Client: How does a small helical binder cover a greasy patch ringed by charges? That is the problem at this site on bacterial cyclic pyranopterin monophosphate synthase.

The target sequence: MADLTHIGPDGRARMVDISAKADTEREAIATGRIRMAPETLARALSRDTKKGDPLAIAELAGIMGAKRTADLIPLCHPLPLTGLKVEITEAPEGGALRVIATARTTGKTGVEMEALTAVSAACLTLYDMLKAIDKSMVIEGIELLEKSGGASGSYRKPASA

The starting minibinder, 63 residues long: DFEEELDEGVENPYQRSTAESLKRVYRSYLKIAKENDDDGDDEAVEERARRFVRRHRREVLPF

Folding the sequences together gives this model.
């Protein structure tokens, strides 16, 4: 079994060999947020049918982005996702929209990059959808919350971090 | 009419519900993009909206 680390003695990157790994159920959850002015946030959360629903569009864009992770991240290869959910809500601390993405697959490699890409694409889409009324938005806090399955075991981000 | 395209081949209540959801996505995209007015003429905005909805139908559904 090849090491998951991919830097050889010559310093070149290479893809990890996964041919000997068993298929398992794998899940990853990622989060991120986009900070915005109070009036921009109110506009986004209104979901007024006359103005459209930018959260719905960004949720779908996040799903589409996750499925294209291998096109964006050079050392990722395509994975057959068995579940993918992107949820956008008001951040509990206020002043932001929070994005949470959950990705699942059955296979030989984890799905944390797919979850992270989904969050990233959703945040970029929110920025694009709202930029006419707020040019000061900040995308921040894109991080893995947890993953499970696979040979390396589970990970869960500490609650206070 | 793009919304008529989304109704093509609908044969059961599940397909009907999906078609109606896609129409809502399309209308929402158009409203937001027209309000932003950064992307040029209306025809270009409509083509991007159609492309987005077609990709969603093809690549994402049926999760």
């Amino acid at each position: 079994m090849a090491d998951l680390t991919h830097i050889g003695p010559d310093g070149r990157a290479r893809m990890v060999d996964i041919s000997a790994k068993a298929d398992t159920e794998r899940e990853a959850i990622a989060t991120g947020r986009i900070r915005m002015a109070p009036e921009t946030l109110a506009r986004a959360l209104s979901r007024d049918t006359k103005k459209g629903d930018p959260l719905a569009i960004a949720e779908l864009a996040g799903i589409m982005g996750a499925k294209r992770t291998a096109d964006l991240i050079p050392l990722c290869h395509p994975l057959p996702l068995t579940g993918l959910k992107v949820e956008i809500t008001e951040a509990p601390e206020g002043g932001a929209l929070r994005v949470i993405a959950t990705a699942r697959t059955t296979g030989k490699t984890g799905v944390e990059m797919e979850a992270l890409t989904a969050v990233s694409a959703a945040c970029l889409t929110l920025y694009d959808m709202l930029k006419a009324i707020d040019k000061s938005m900040v995308i921040e806090g894109i991080e893995l919350l947890e993953k499970s399955g696979g040979a390396s075991g589970s990970y869960r981000k500490p609650a206070s971090a | 009419d793009f919304e008529e395209e989304l109704d093509e081949g609908v044969e059961n209540p599940y397909q009907r519900s999906t078609a109606e959801s896609l129409k809502r996505v399309y209308r929402s995209y158009l409203k937001i993009a027209k309000e932003n007015d950064d992307d040029g003429d209306d025809e270009a905005v409509e083509e991007r909206a159609r492309r987005f909805v077609r990709r969603h139908r093809r690549e994402v559904l049926p999760f």

Consultant: A target helix exposes I57, L60, I63 and M64, with charged residues such as D53, K67 and R68 around them. The binder lays its second and third helices across this surface. Every verdict on binding here, like every structure, comes from computation rather than measurement.

Client: With the start as our reference, what does E to Q at position 35 do?

Consultant: Binder E35 forms a salt bridge with target R43. The swap leaves predicted binding about the same, so the reference stays. The mutant cannot be placed reliably, but the charge appears dispensable.

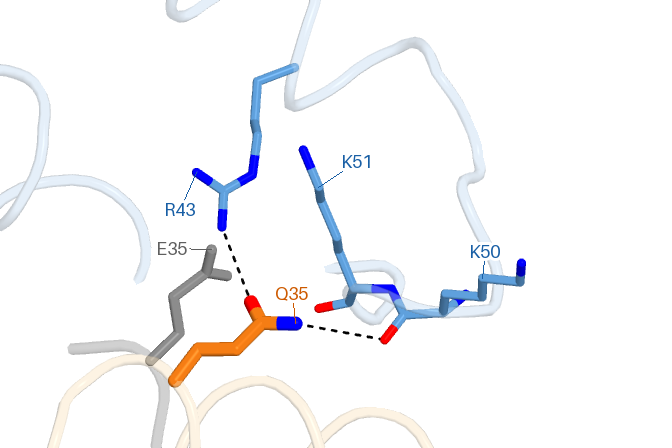
E to Q at position 35, with the old side chain gray, the new one orange, and target R43, K50 and K51 blue. In every panel, a dashed line is a polar contact in that particular model; a bond that most other predictions lack is treated as absent in the text.

Client: Suppose that swap comes with S to E at position 28.

Consultant: Binder S28 hydrogen-bonds to the backbone of target D53, two turns from the E35 salt bridge. This pair is predicted to weaken binding. There is no dependable structure, but since Q35 alone makes little difference, suspicion falls on E28. Glutamate lacks serine's hydroxyl and would bring negative charge toward an aspartate.

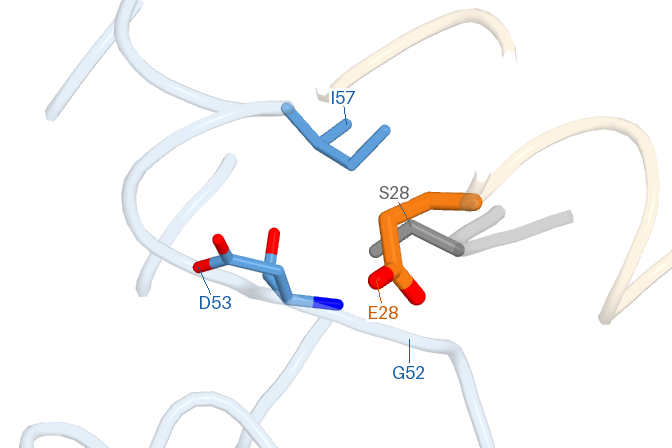
S to E at position 28, beside target G52, D53 and I57.

Client: What about V to D at position 60?

Consultant: V60, on the binder's third helix, rests against target I63 and M64. Predicted stability hardly moves, and valine stays. The aspartate gives up I63 but touches M64 and engages target K67 through a salt bridge and a backbone hydrogen bond. Those polar contacts may repay the lost nonpolar one.

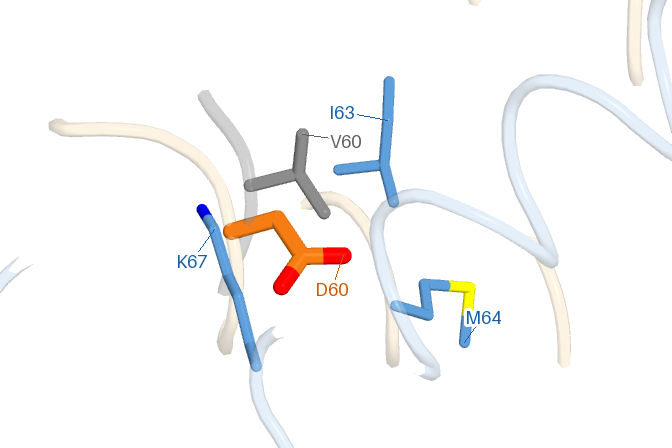
V to D at position 60, with target I63, M64 and K67.

Client: And F to L at position 63?

Consultant: F63, in the binder's terminal loop, lies against target L84. Binding is predicted to be essentially unchanged, so the swap is not kept. The mutant's pose is uncertain, leaving open whether leucine makes the same contact.

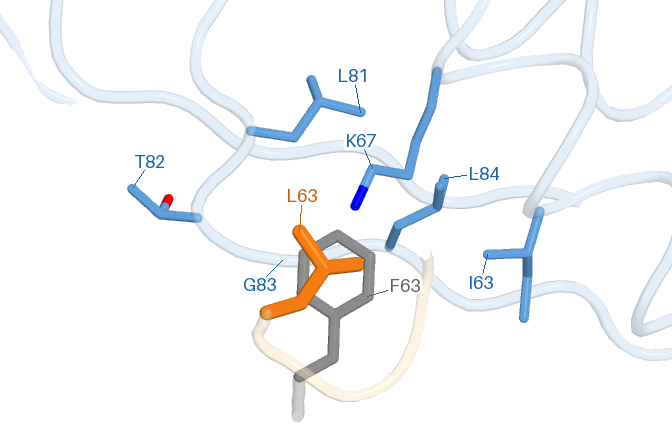
F to L at position 63, near target K67 and L81 through L84.

Client: How does S to L at position 21 fare?

Consultant: S21, on the binder's second helix, has no consistent contact with the target. The swap is predicted to strengthen binding greatly, and this mutant becomes the reference. Leucine settles against target A56, E59 and L60. The binder also shifts, bringing its Y14 onto target G83, L84 and R104, while its K31 loses contacts with target T49, K51 and G52. Leucine probably covers nonpolar surface that serine cannot reach, favoring a pose that also engages the target's strands.

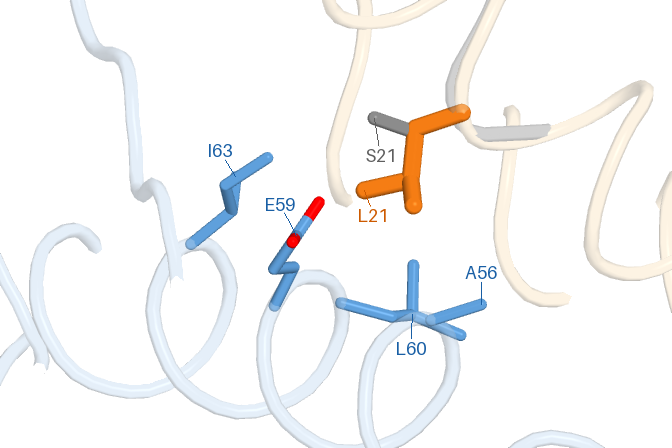
S to L at position 21, with the old binder overlaid on the new pose beside target A56, E59, L60 and I63.

Client: What comes of V to F at position 25?

Consultant: Binder V25 now sits against target A56 and I57. Phenylalanine is predicted to destabilize the complex severely, and valine is retained. The ring touches target I57 and L60, so it does find nonpolar partners. Its bulk may keep the helices from seating closely.

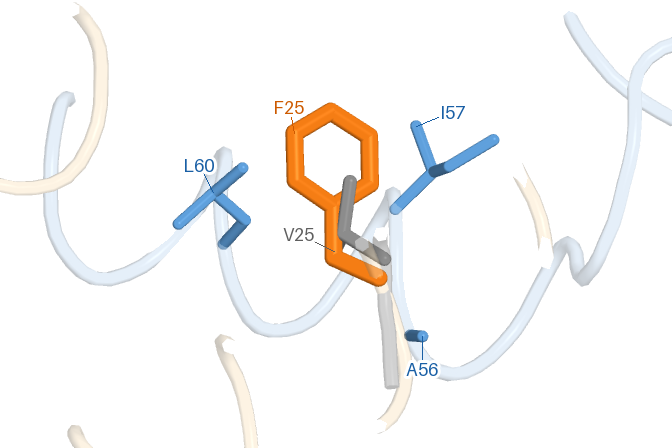
V to F at position 25, facing target A56, I57 and L60.

Client: What happens with S to L at position 28?

Consultant: In the reference, that serine still hydrogen-bonds to the backbone of target D53. The swap is predicted to weaken binding sharply. Leucine meets target G52 and I57, and binder R24 gains a salt bridge to D53, but the hydrogen bond disappears, as do the contacts of binder V25 with target A56 and binder I32 with target G52. Together with the glutamate mutant, this suggests a position suited to a small hydrogen-bonding residue.

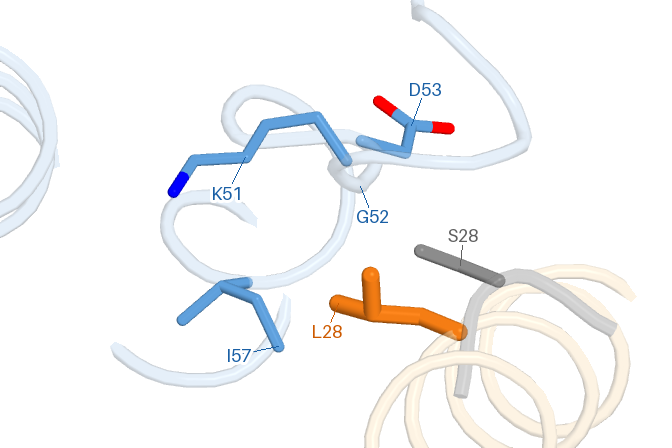
S to L at position 28, with target K51, G52, D53 and I57.

Client: Take R to F at position 24 together with V to W at position 60.

Consultant: Binder R24 forms a salt bridge with target E59, although it lies near the similarly charged target R47. Binder V60 touches target L60 and I63. The pair is predicted to destabilize the complex greatly, and no trustworthy pose emerges. Losing the salt bridge or crowding in a tryptophan could be responsible, but the two cannot be separated.

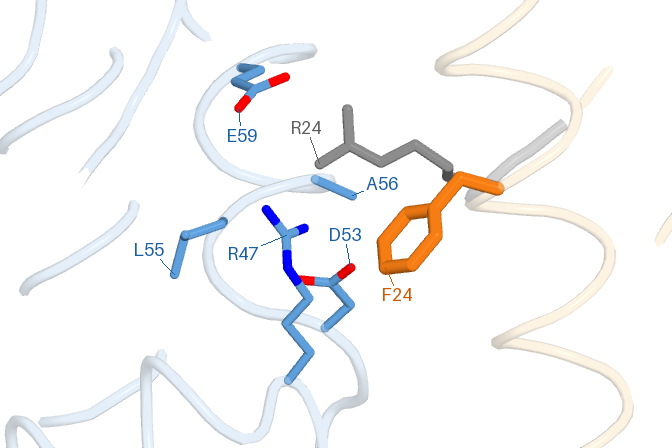
R to F at position 24, with the mutant overlaid on the earlier pose near target R47, D53, A56 and E59.

Client: What does L to D at position 61 do?

Consultant: Binder L61 only grazes target K67. The swap is predicted to weaken binding by a wide margin. Aspartate also just brushes K67, while binder E59 loses contact with target M64 and binder P62 loses its backbone hydrogen bond to K67. The leucine may help shape the end of the third helix, positioning its neighbors.

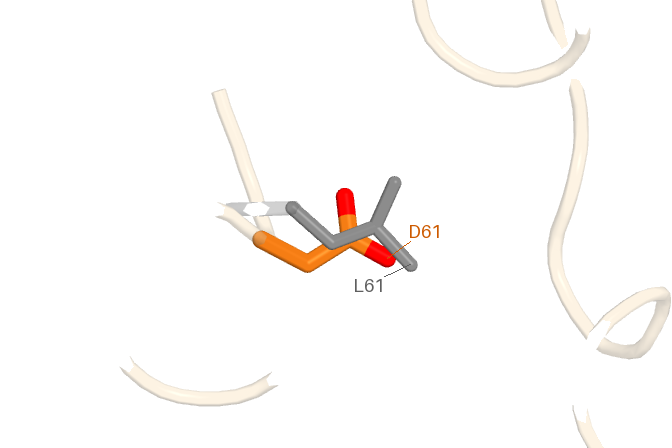
L to D at position 61, with no target residue near enough to show.

Client: And Y to W at position 14?

Consultant: Binder Y14 lies on the target's strands, against G83, L84, K85 and R104. Tryptophan is predicted to stabilize the complex, and it joins L21 in the reference. It keeps all those partners and adds target T102, probably because the broader ring covers more of the strand surface.

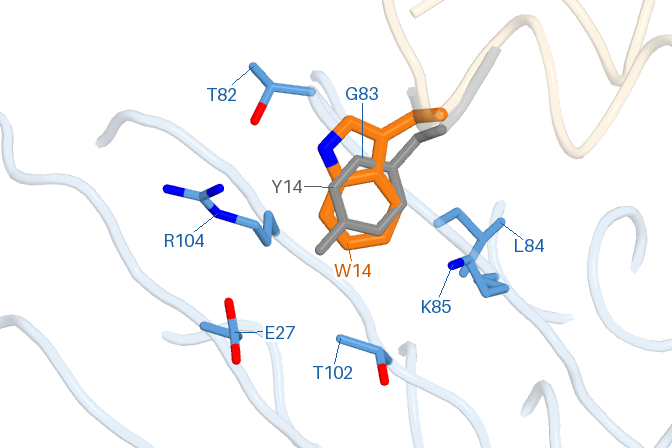
Y to W at position 14, against target G83, L84, K85, T102 and R104.

Client: How about L to F at position 21 with E to N at position 59?

Consultant: Binder L21 contacts target A56, E59 and L60. The binder's own E59 makes a salt bridge with target R68 and a backbone hydrogen bond to target K67. Together the swaps are predicted to weaken binding drastically, and the new contacts cannot be modelled with confidence. The ring may fit poorly where leucine sits, though neither swap is isolated.

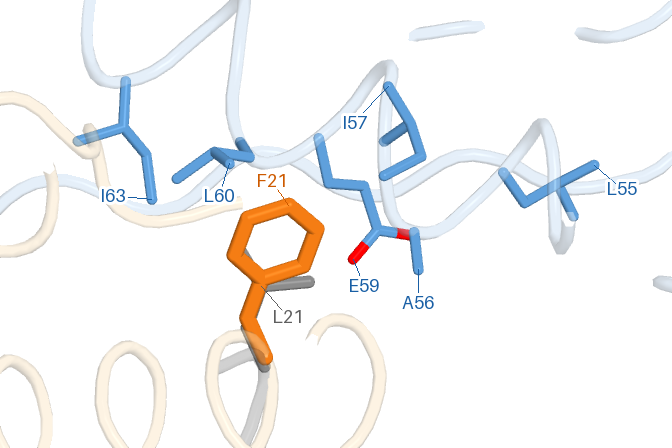
L to F at position 21, with the mutant overlaid on the earlier pose near target A56, E59 and L60.

Client: What if V to L at position 25 accompanies V to L at position 60?

Consultant: Binder V25 touches target A56, I57 and L60, while binder V60 touches target L60 and I63. This mutant is predicted to destabilize the complex markedly. Both leucines keep those partners and binder S17 reaches target K85, but binder L21, H56 and F63 lose touch with target L60, M64 and L81, respectively. Longer side chains may prop the surfaces apart. That would fit phenylalanine at position 25, although either swap could contribute here.

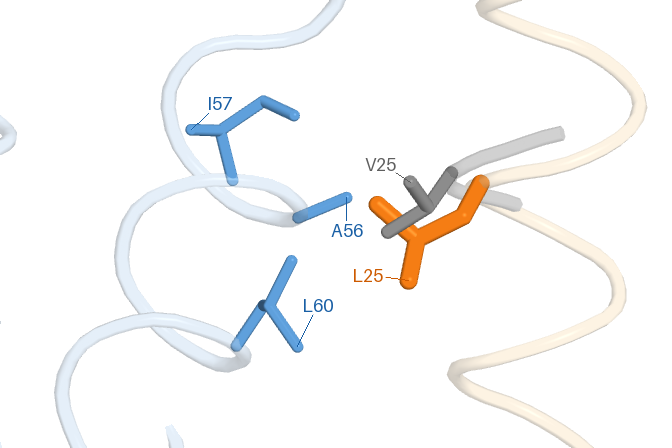
V to L at position 25, beside target A56, I57 and L60.

Client: Consider L to Y at position 22 plus R to Y at position 24.

Consultant: Binder L22 scarcely reaches target L60. Binder R24 rests on target A56 and pairs with target E59, still close to target R47. The combination is predicted to weaken binding greatly. Y22 contacts L60, and Y24 touches A56 and hydrogen-bonds to target D53. The pose shifts, pressing binder S28 against target G52, D53 and I57 while W14 leaves target G83, L84 and K85. The gains probably cannot replace the strand contacts and salt bridge, but neither tyrosine can be blamed alone.

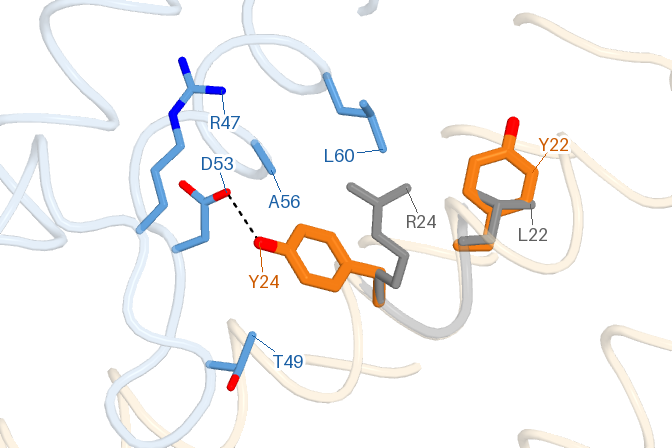
R to Y at position 24 and L to Y at position 22, with the old binder overlaid on the new pose near target R47, D53, A56 and L60.

Client: What about E to F at position 59?

Consultant: Binder E59 has its salt bridge to target R68 and its backbone bond to target K67. Predicted binding stays level, so the reference holds. Phenylalanine preserves the backbone bond and lies against target M64, K67 and R68, while binder R24 and V25 lose contact with target A56 and L60, respectively. The new packing may roughly offset the lost charge pair and contacts.

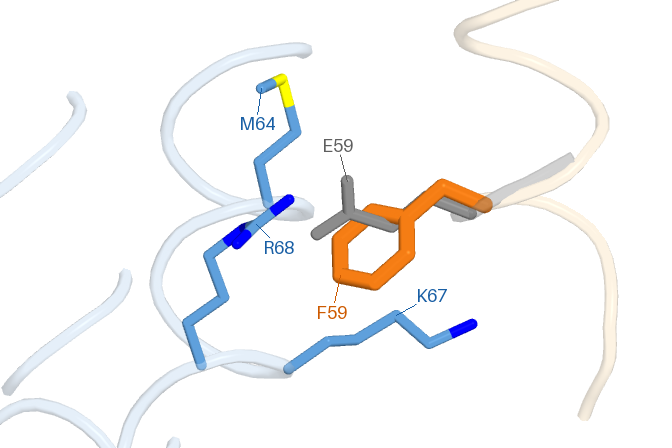
E to F at position 59, with target M64, K67 and R68.

Client: How do I to V at position 32 and F to R at position 52 fare together?

Consultant: Binder I32 leans on target K51 and G52. Binder F52, which touches the target helix in the starting design, has no steady partner in this reference. The pair is predicted to strengthen binding, and both swaps are carried forward. V32 only skims the target loop from T49 to G52, R52 makes no lasting contact, and binder R24 and H56 lose touch with target A56 and M64, respectively. These contacts do not explain the gain, and neither swap can take the credit alone.

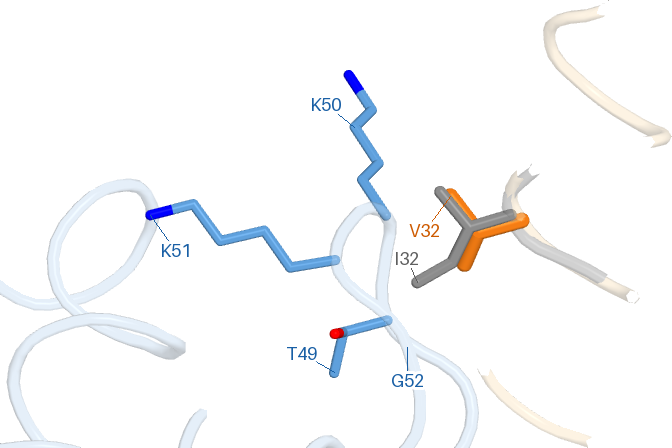
I to V at position 32, beside target T49, K50, K51 and G52.

Client: And F to Y at position 63?

Consultant: Binder F63 now lies on target L81, T82 and G83. The complex is predicted to be about as stable as before, so phenylalanine stays. Tyrosine keeps those contacts and adds target L84, apparently to little effect.

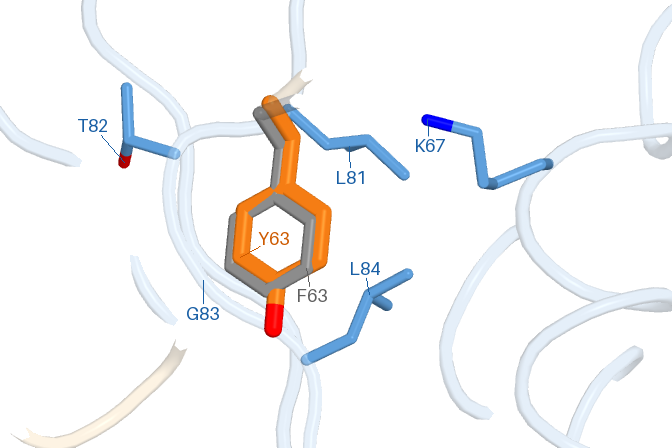
F to Y at position 63, near target K67 and L81 through L84.

Client: Which design ranks highest overall?

Consultant: The one combining S to L at position 21, Y to W at position 14, I to V at position 32 and F to R at position 52. Together these are predicted to strengthen binding greatly over the start.

Its sequence: DFEEELDEGVENPWQRSTAELLKRVYRSYLKVAKENDDDGDDEAVEERARRRVRRHRREVLPF

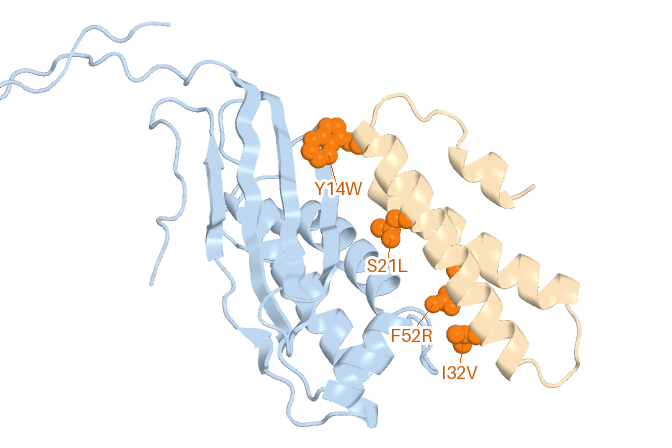
The whole final complex, with the target pale blue, the binder pale orange, and side chains that differ from the start as orange spheres.

Client: So what does this target want from a binder?

Consultant: In this confidently modelled interface, the predictions favor closely fitted nonpolar side chains on the target helix and a broad ring on the strands. That means leucine at binder position 21 against target A56, E59 and L60, valine at 25 beside it, and tryptophan at 14 over target G83 to K85, T102 and R104. Binder Y29, H56 and V60 complete the cover of target I57, L60 and I63.

Around that center, they favor a small serine at binder position 28 for the backbone of target D53, and leucine at 61, perhaps as structural support. Arginine at 24, paired with target E59, looks worth keeping, though it changes only in double mutants. Valine at 32 and arginine at 52 are favored as a pair, for unclear reasons. The binder's edges are more forgiving, accepting glutamine at 35, phenylalanine at 59, leucine or tyrosine at 63 and, in the starting design, aspartate at 60.

The predictions disfavor aspartate at 61 and larger side chains at 25 or 28. Double mutants that put aromatic rings at 21, 22 or 24, or more bulk at 60, also fare poorly. Added hydrophobic surface seems to help only where it fits and lets the binder reach both the helix and the strands.